The target is the bacterial very short patch repair endonuclease.

Target sequence: MVDVLTSEQRRYNMSRIKGGNTKPELLIRRALHAEGFRYRLHQRDLAGRPDIVLPKYHTVIFVHGCFWHGHDCHLVKKVDTRAEFWQSKLSGNVARDRDAMGALQADGWKVAVVWECALRGTTKRPLRTVTRHLTKYITGGKAAVLDIAGTESPGG

Starting minibinder: DKRKEFEESFKYMFENAKNYLEEDKESFLEMLLQFKEFMMESEELKEFREEFLERIEKIIKEVENQ

Co-folded model of the target and the binder:
Amino acid sequence: MVDVLTSEQRRYNMSRIKGGNTKPELLIRRALHAEGFRYRLHQRDLAGRPDIVLPKYHTVIFVHGCFWHGHDCHLVKKVDTRAEFWQSKLSGNVARDRDAMGALQADGWKVAVVWECALRGTTKRPLRTVTRHLTKYITGGKAAVLDIAGTESPGG
Amino acid sequence: DKRKEFEESFKYMFENAKNYLEEDKESFLEMLLQFKEFMMESEELKEFREEFLERIEKIIKEVENQ
Repeated sequence: MVDVLTSEQRRYNMSRIKGGNTKPELLIRRALHAEGFRYRLHQRDLAGRPDIVLPKYHTVIFVHGCFWHGHDCHLVKKVDTRAEFWQSKLSGNVARDRDAMGALQADGWKVAVVWECALRGTTKRPLRTVTRHLTKYITGGKAAVLDIAGTESPGG
Repeated sequence: DKRKEFEESFKYMFENAKNYLEEDKESFLEMLLQFKEFMMESEELKEFREEFLERIEKIIKEVENQ
């Protein structure tokens, strides 16, 4: 008996992922497109396969899911000793992210990270504010890294 | 013990997914579906894959019926 799901079961599972939400990555891509930027998606020969690549500006953008990239925010429960599998998995992801960012910076890339918590939920920022920070960084930013996270306190 | 490791891993996953439920029902469902996709690819816990998927699907159905 094989361990893998059938093709139909896989298609069904994937269709449910689209439960009416706009993907954080899609939000950023649409906002940049509206600002007139040209970009490439998921360029395979770049470290970390950034979600968005703007070669004209030597800039890459990662749009990170907070859980999967180990973000220190309200969406991610701190790992304790009883969750050894997840501790190892997530710390490995964080290490790979750090290595990828280091490699990109060594090649002269500016790196922007936009966290999921900045784009949805109670800590989200206005999309126009996130977009403005990104456009300023793309066209004239000098810092090696731009990090855009959600607000420190949920709106309330 | 692999059974104990699986149970702790499921518990951690579920507690983290619940943080998304406090945001809204749709975010919670999205997170559960992402965990399902992850489990379909996981080699470390594959002997528990079907059980993992069944438990998550039951939770998804319960939430969708509310």

Every structure and outcome here is predicted, and none is measured.

What does M31F/E44D do to the starting binder, the first reference? It is predicted to weaken binding. M31 lies against target F67 and W68, whereas the more rigid F31 reaches only F67, and binder Y12 loses its hydrogen bond to the target's K77 backbone. These losses may outweigh the new salt bridge from D44 to target K89.

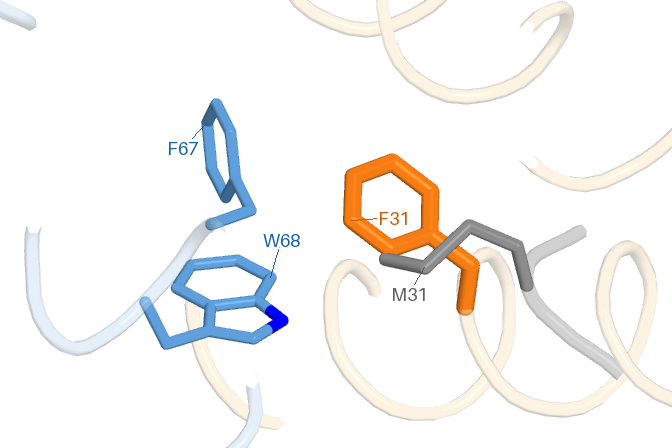
M31F beside target F67 and W68, with the old side chain gray, the new one orange and target residues blue. In every panel, a dashed line is a polar contact in that particular model; some don't hold up in repeat predictions, and the text doesn't count them.

How does E26S/M31I/Q34M fare? It underperforms badly in silico, yielding no reliable complex. In the reference, E26 only grazes the target, but M31 and Q34 both touch target W68. Methionine cannot replace Q34's hydrogen bond there, one possible cause among several.

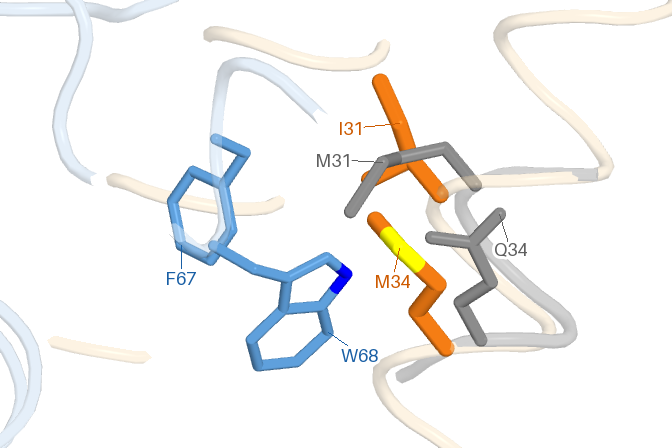
Q34M and M31I overlaid on the reference pose, near target F67 and W68.

What follows from Y12W/M31F? Predicted binding is much weaker. W12 retains most of the tyrosine's hydrophobic neighbors and adds target L90, but loses the hydrogen bond to target K77. Since F31 keeps both aromatic partners this time, suspicion falls on W12, though the trial does not isolate it.

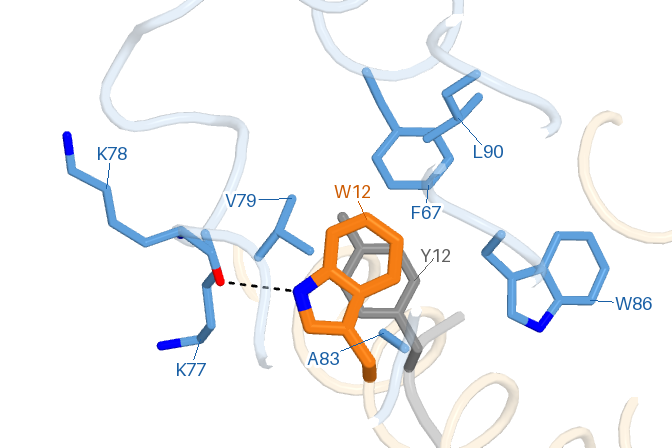
Y12W among target F67, K77, V79, A83, W86 and L90.

Where does E23D/F38I/S42T stand? It is far inferior by the score. The shorter D23 still hydrogen-bonds to target H74 but no longer reaches L75 or the T122 backbone. I38 keeps the phenylalanine's partners and T42 meets target F85, so lost reach at 23 or lost aromatic surface at 38 may be responsible.

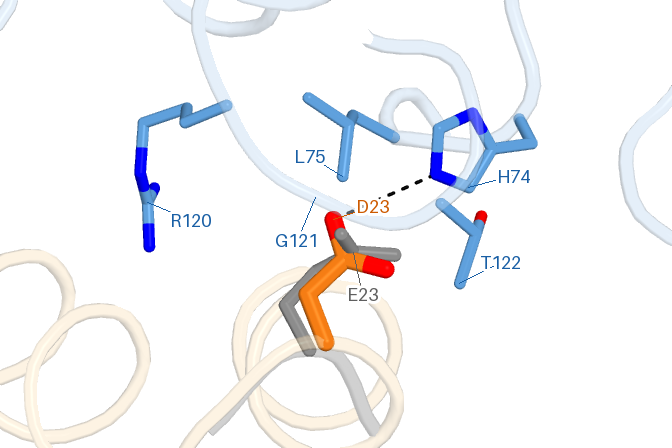
E23D with target H74, L75, G121 and T122.

And E8D/F35M? This pair underperforms in silico. F35 nestles among target F67, W68 and W86, while M35 touches only W68, suggesting that this aromatic cluster prefers a ring. Binder position 8 also trades target R82 for T81.

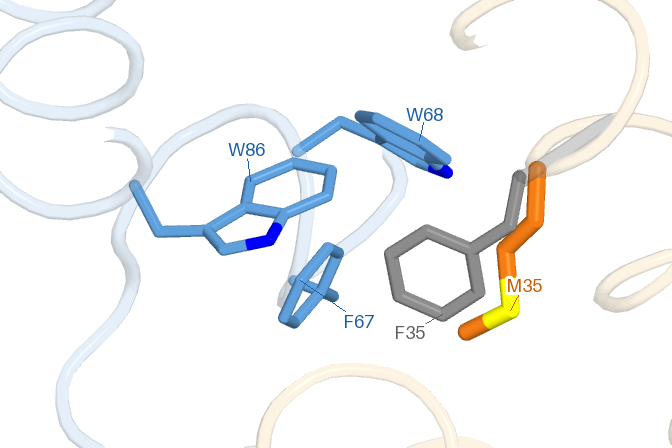
F35M facing target F67, W68 and W86.

What happens with E23L/F35M? Predicted binding is weaker. M35 now merely brushes target W68, supporting the case for a ring. L23 rests against target L75 and R120 but cannot make glutamate's hydrogen bonds, so either substitution could contribute.

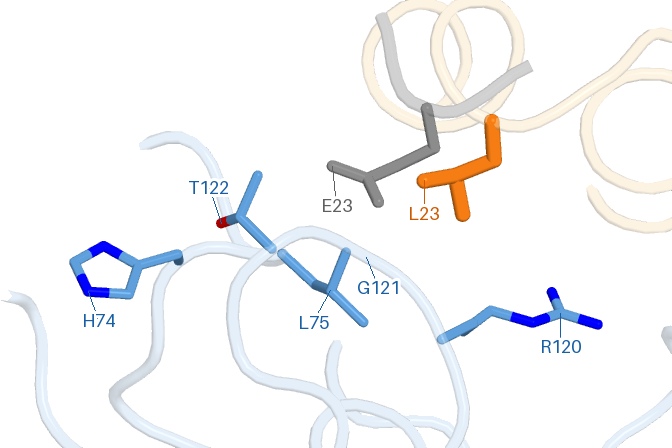
E23L near target H74, L75, R120 and T122.

How does E23L/E30W compare? It is far inferior by the score. There is no dependable model of the complex, but the substitutions remove E23's hydrogen bonds and E30's salt bridge to target R120. Losing both acidic anchors may be too costly.

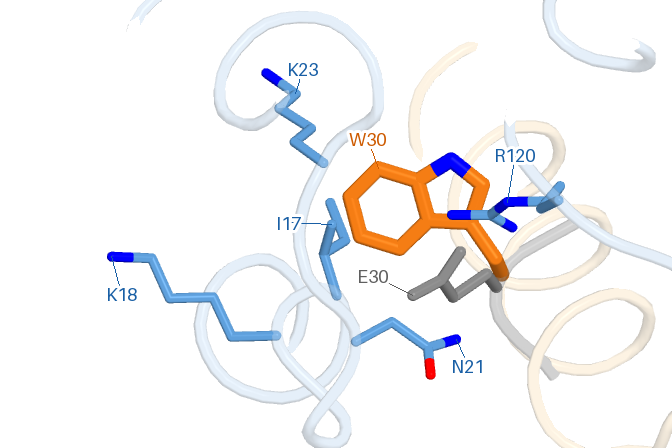
E30W overlaid on the reference pose, near target N21, K23 and R120.

What is the effect of F6R/L33Y? It is predicted to strengthen binding and becomes the reference. L33 only skims target N13 and I17, and neither new side chain holds a lasting contact, so direct interactions do not explain the gain. Elsewhere, binder N16 adds a hydrogen bond to the target's L75 backbone.

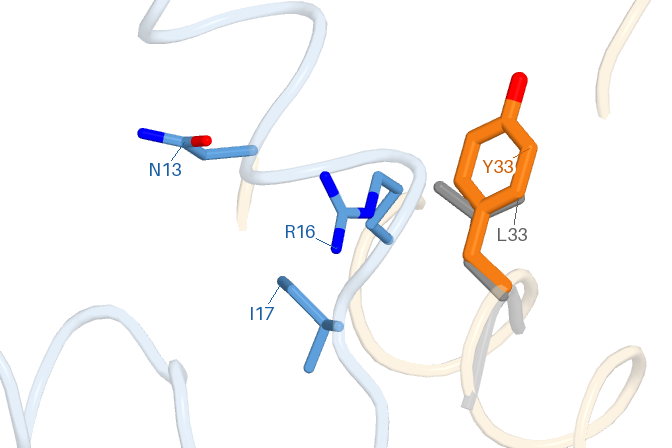
L33Y with target N13, R16 and I17.

With R6 and Y33 in place, what does E8L/Y12Q/E30K do? It underperforms severely in silico, with no trustworthy placement on the target. Binder Y12 gives up the ring that met target F67, V79, W86 and L90, and E30K reverses the charge paired with target R120. Both are plausible causes, and E8L beside target R82 cannot be excluded.

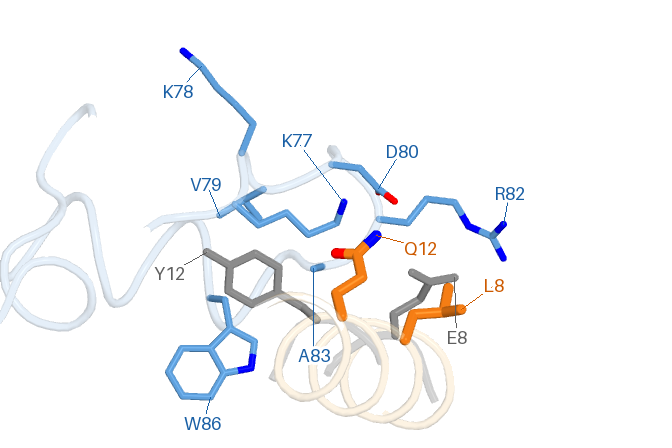
Y12Q and E8L overlaid on the reference pose, near target K77, V79, R82 and W86.

What about M13I/S27E/E41Q? Predicted binding is far weaker, and the complex is too uncertain to interpret. In the reference, M13 touches target W86, S27 hydrogen-bonds to target R120, and E41 forms a salt bridge with target K18. Disturbing any of these might matter.

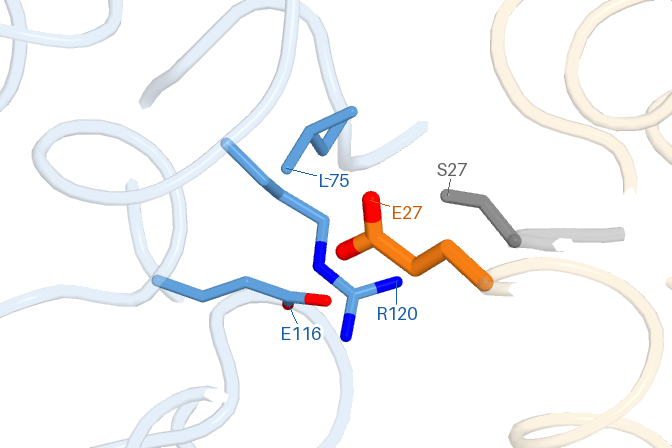
S27E overlaid on the reference pose, near target L75, E116 and R120.

How does the binder respond to E8L/M31R? The pair is predicted to weaken binding greatly. L8 contacts target R82 and A83 and removes a like-charge approach to D80. R31 gains a salt bridge to target E116 but leaves W68, and placing a charge beside the aromatic cluster probably costs more than the bridge repays.

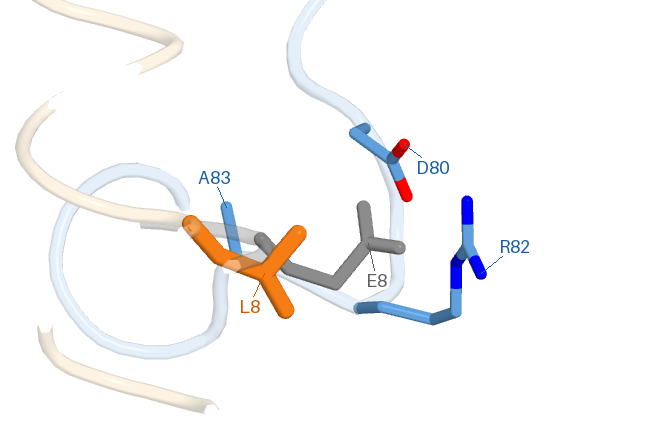
E8L beside target D80, R82 and A83.

What comes of S27Y/F38S/S42V? It is far inferior by the score. F38 spans target W68, F85, W86 and K89, of which the small, polar serine keeps only W68. That loss likely outweighs the contacts of Y27 with target E116 and R120 and of V42 with target F85.

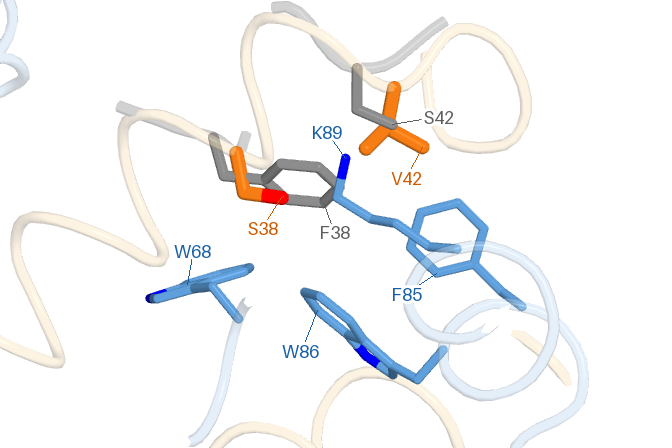
F38S and S42V against target W68, F85, W86 and K89.

Which way does E15K/E30H go? It underperforms in silico. Position 15 leaves target K77 for a salt bridge with D80, while position 30 exchanges its bridge to target R120 for a hydrogen bond to the I17 backbone. The binder shifts and its Y12 loses target K77, so the new interactions may come at the expense of better ones.

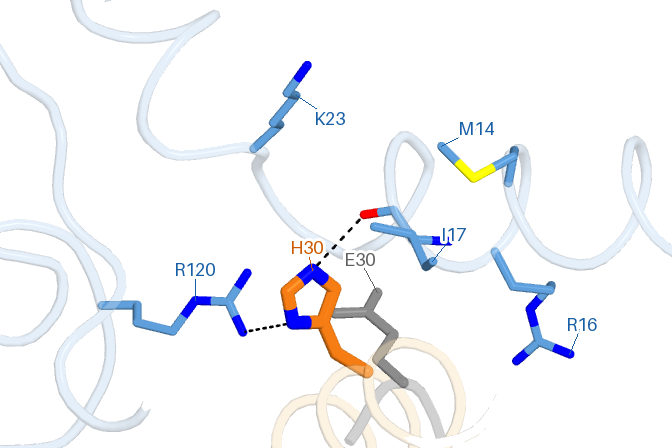
E30H with target I17, K23 and R120.

What does E15D/E37P bring? Predicted binding is much weaker. E15 and E37 touch target K77 and K18 respectively, whereas their replacements find no stable partner and the binder sits differently. Proline inside the second helix may distort it, and aspartate also favors helices less than glutamate does.

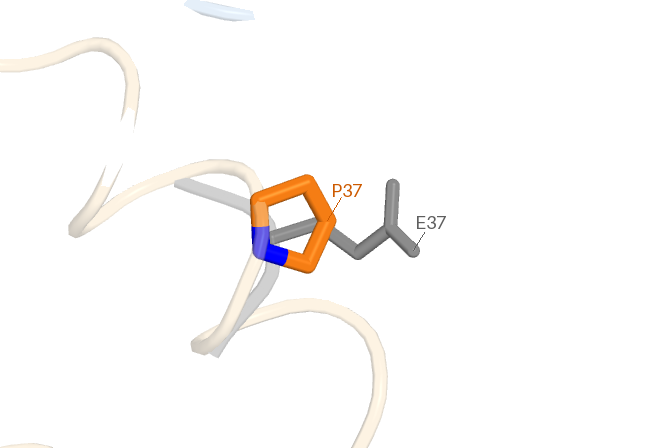
E37P with the old binder overlaid on the new pose and no target residue close enough to draw.

How does N19H/E23L/E44D turn out? It outperforms in silico and becomes the reference. Position 19 moves its hydrogen bond from the backbone of target L75 to that of H74 and now also touches K77. L23 lies against target L75 and R120, and D44 pairs with target K89. The binder shifts, its D24 and S27 gaining hydrogen bonds to target N21 while its Y12 lets go of target K77. E23L and E44D each appeared in losing trials, so H19 or the combination may explain the gain.

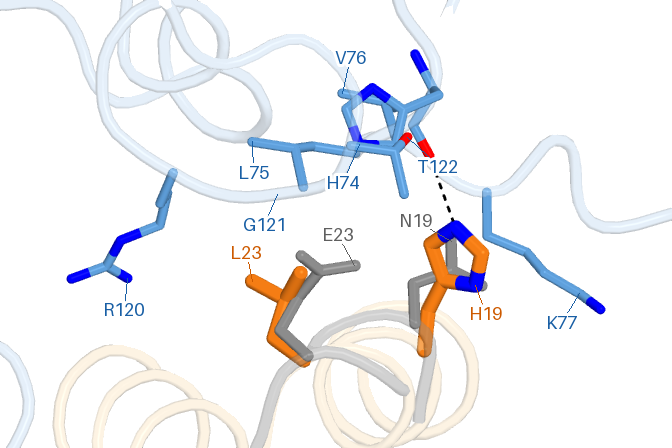
E23L and N19H near target H74, L75, K77 and R120.

From there, what does E8Q/Y12I/M31F do? It is predicted to weaken binding sharply. Binder Y12 reaches target F67, V79, T81, A83 and W86, but I12 keeps only A83, and Q8 loses target R82. F31 touches both F67 and W68 on the target, making the missing tyrosine ring the likeliest cause.

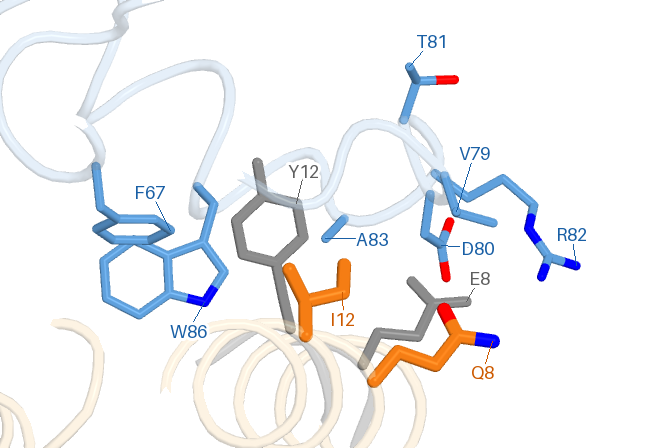
Y12I and E8Q among target F67, V79, R82, A83 and W86.

The best design carries F6R/N19H/E23L/L33Y/E44D and is far superior to the start by the score, with a confidently modelled interface.

Final sequence: DKRKEREESFKYMFENAKHYLELDKESFLEMLYQFKEFMMESEDLKEFREEFLERIEKIIKEVENQ

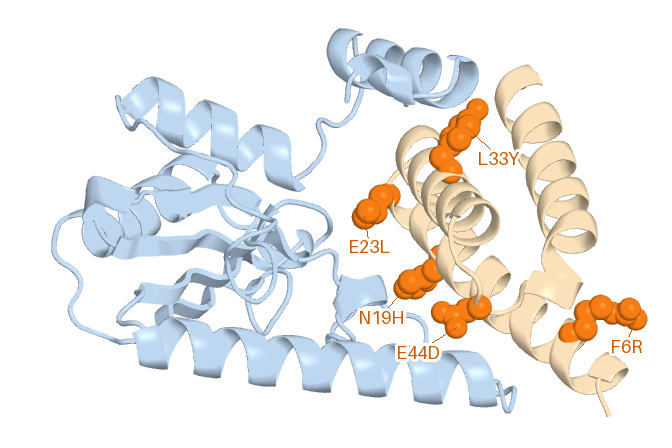
The final complex, with the target pale blue, the binder pale orange and side chains that differ from the start as orange spheres.

The predictions favor a binder that covers target F67, W68, F85 and W86 with a hydrophobic face: tyrosine at binder position 12, phenylalanines at 35 and 38, and methionines at 13 and 31. Around this face they favor hydrogen bonds from binder N16, Y20 and Q34 to the target's K77 backbone, E116 and W68 respectively, and an acid at 30 for target R120. Binder H19 and L23 beside target L75, with D44 near target K89, are favored as a set, as is the less easily explained binder pair R6 and Y33.

Because substitutions always came in groups, the lessons for single positions are inferences. The predictions argue against shrinking or reshaping the central aromatic side chains, placing a charge at 31, removing the acid at 30, or putting proline in the second helix.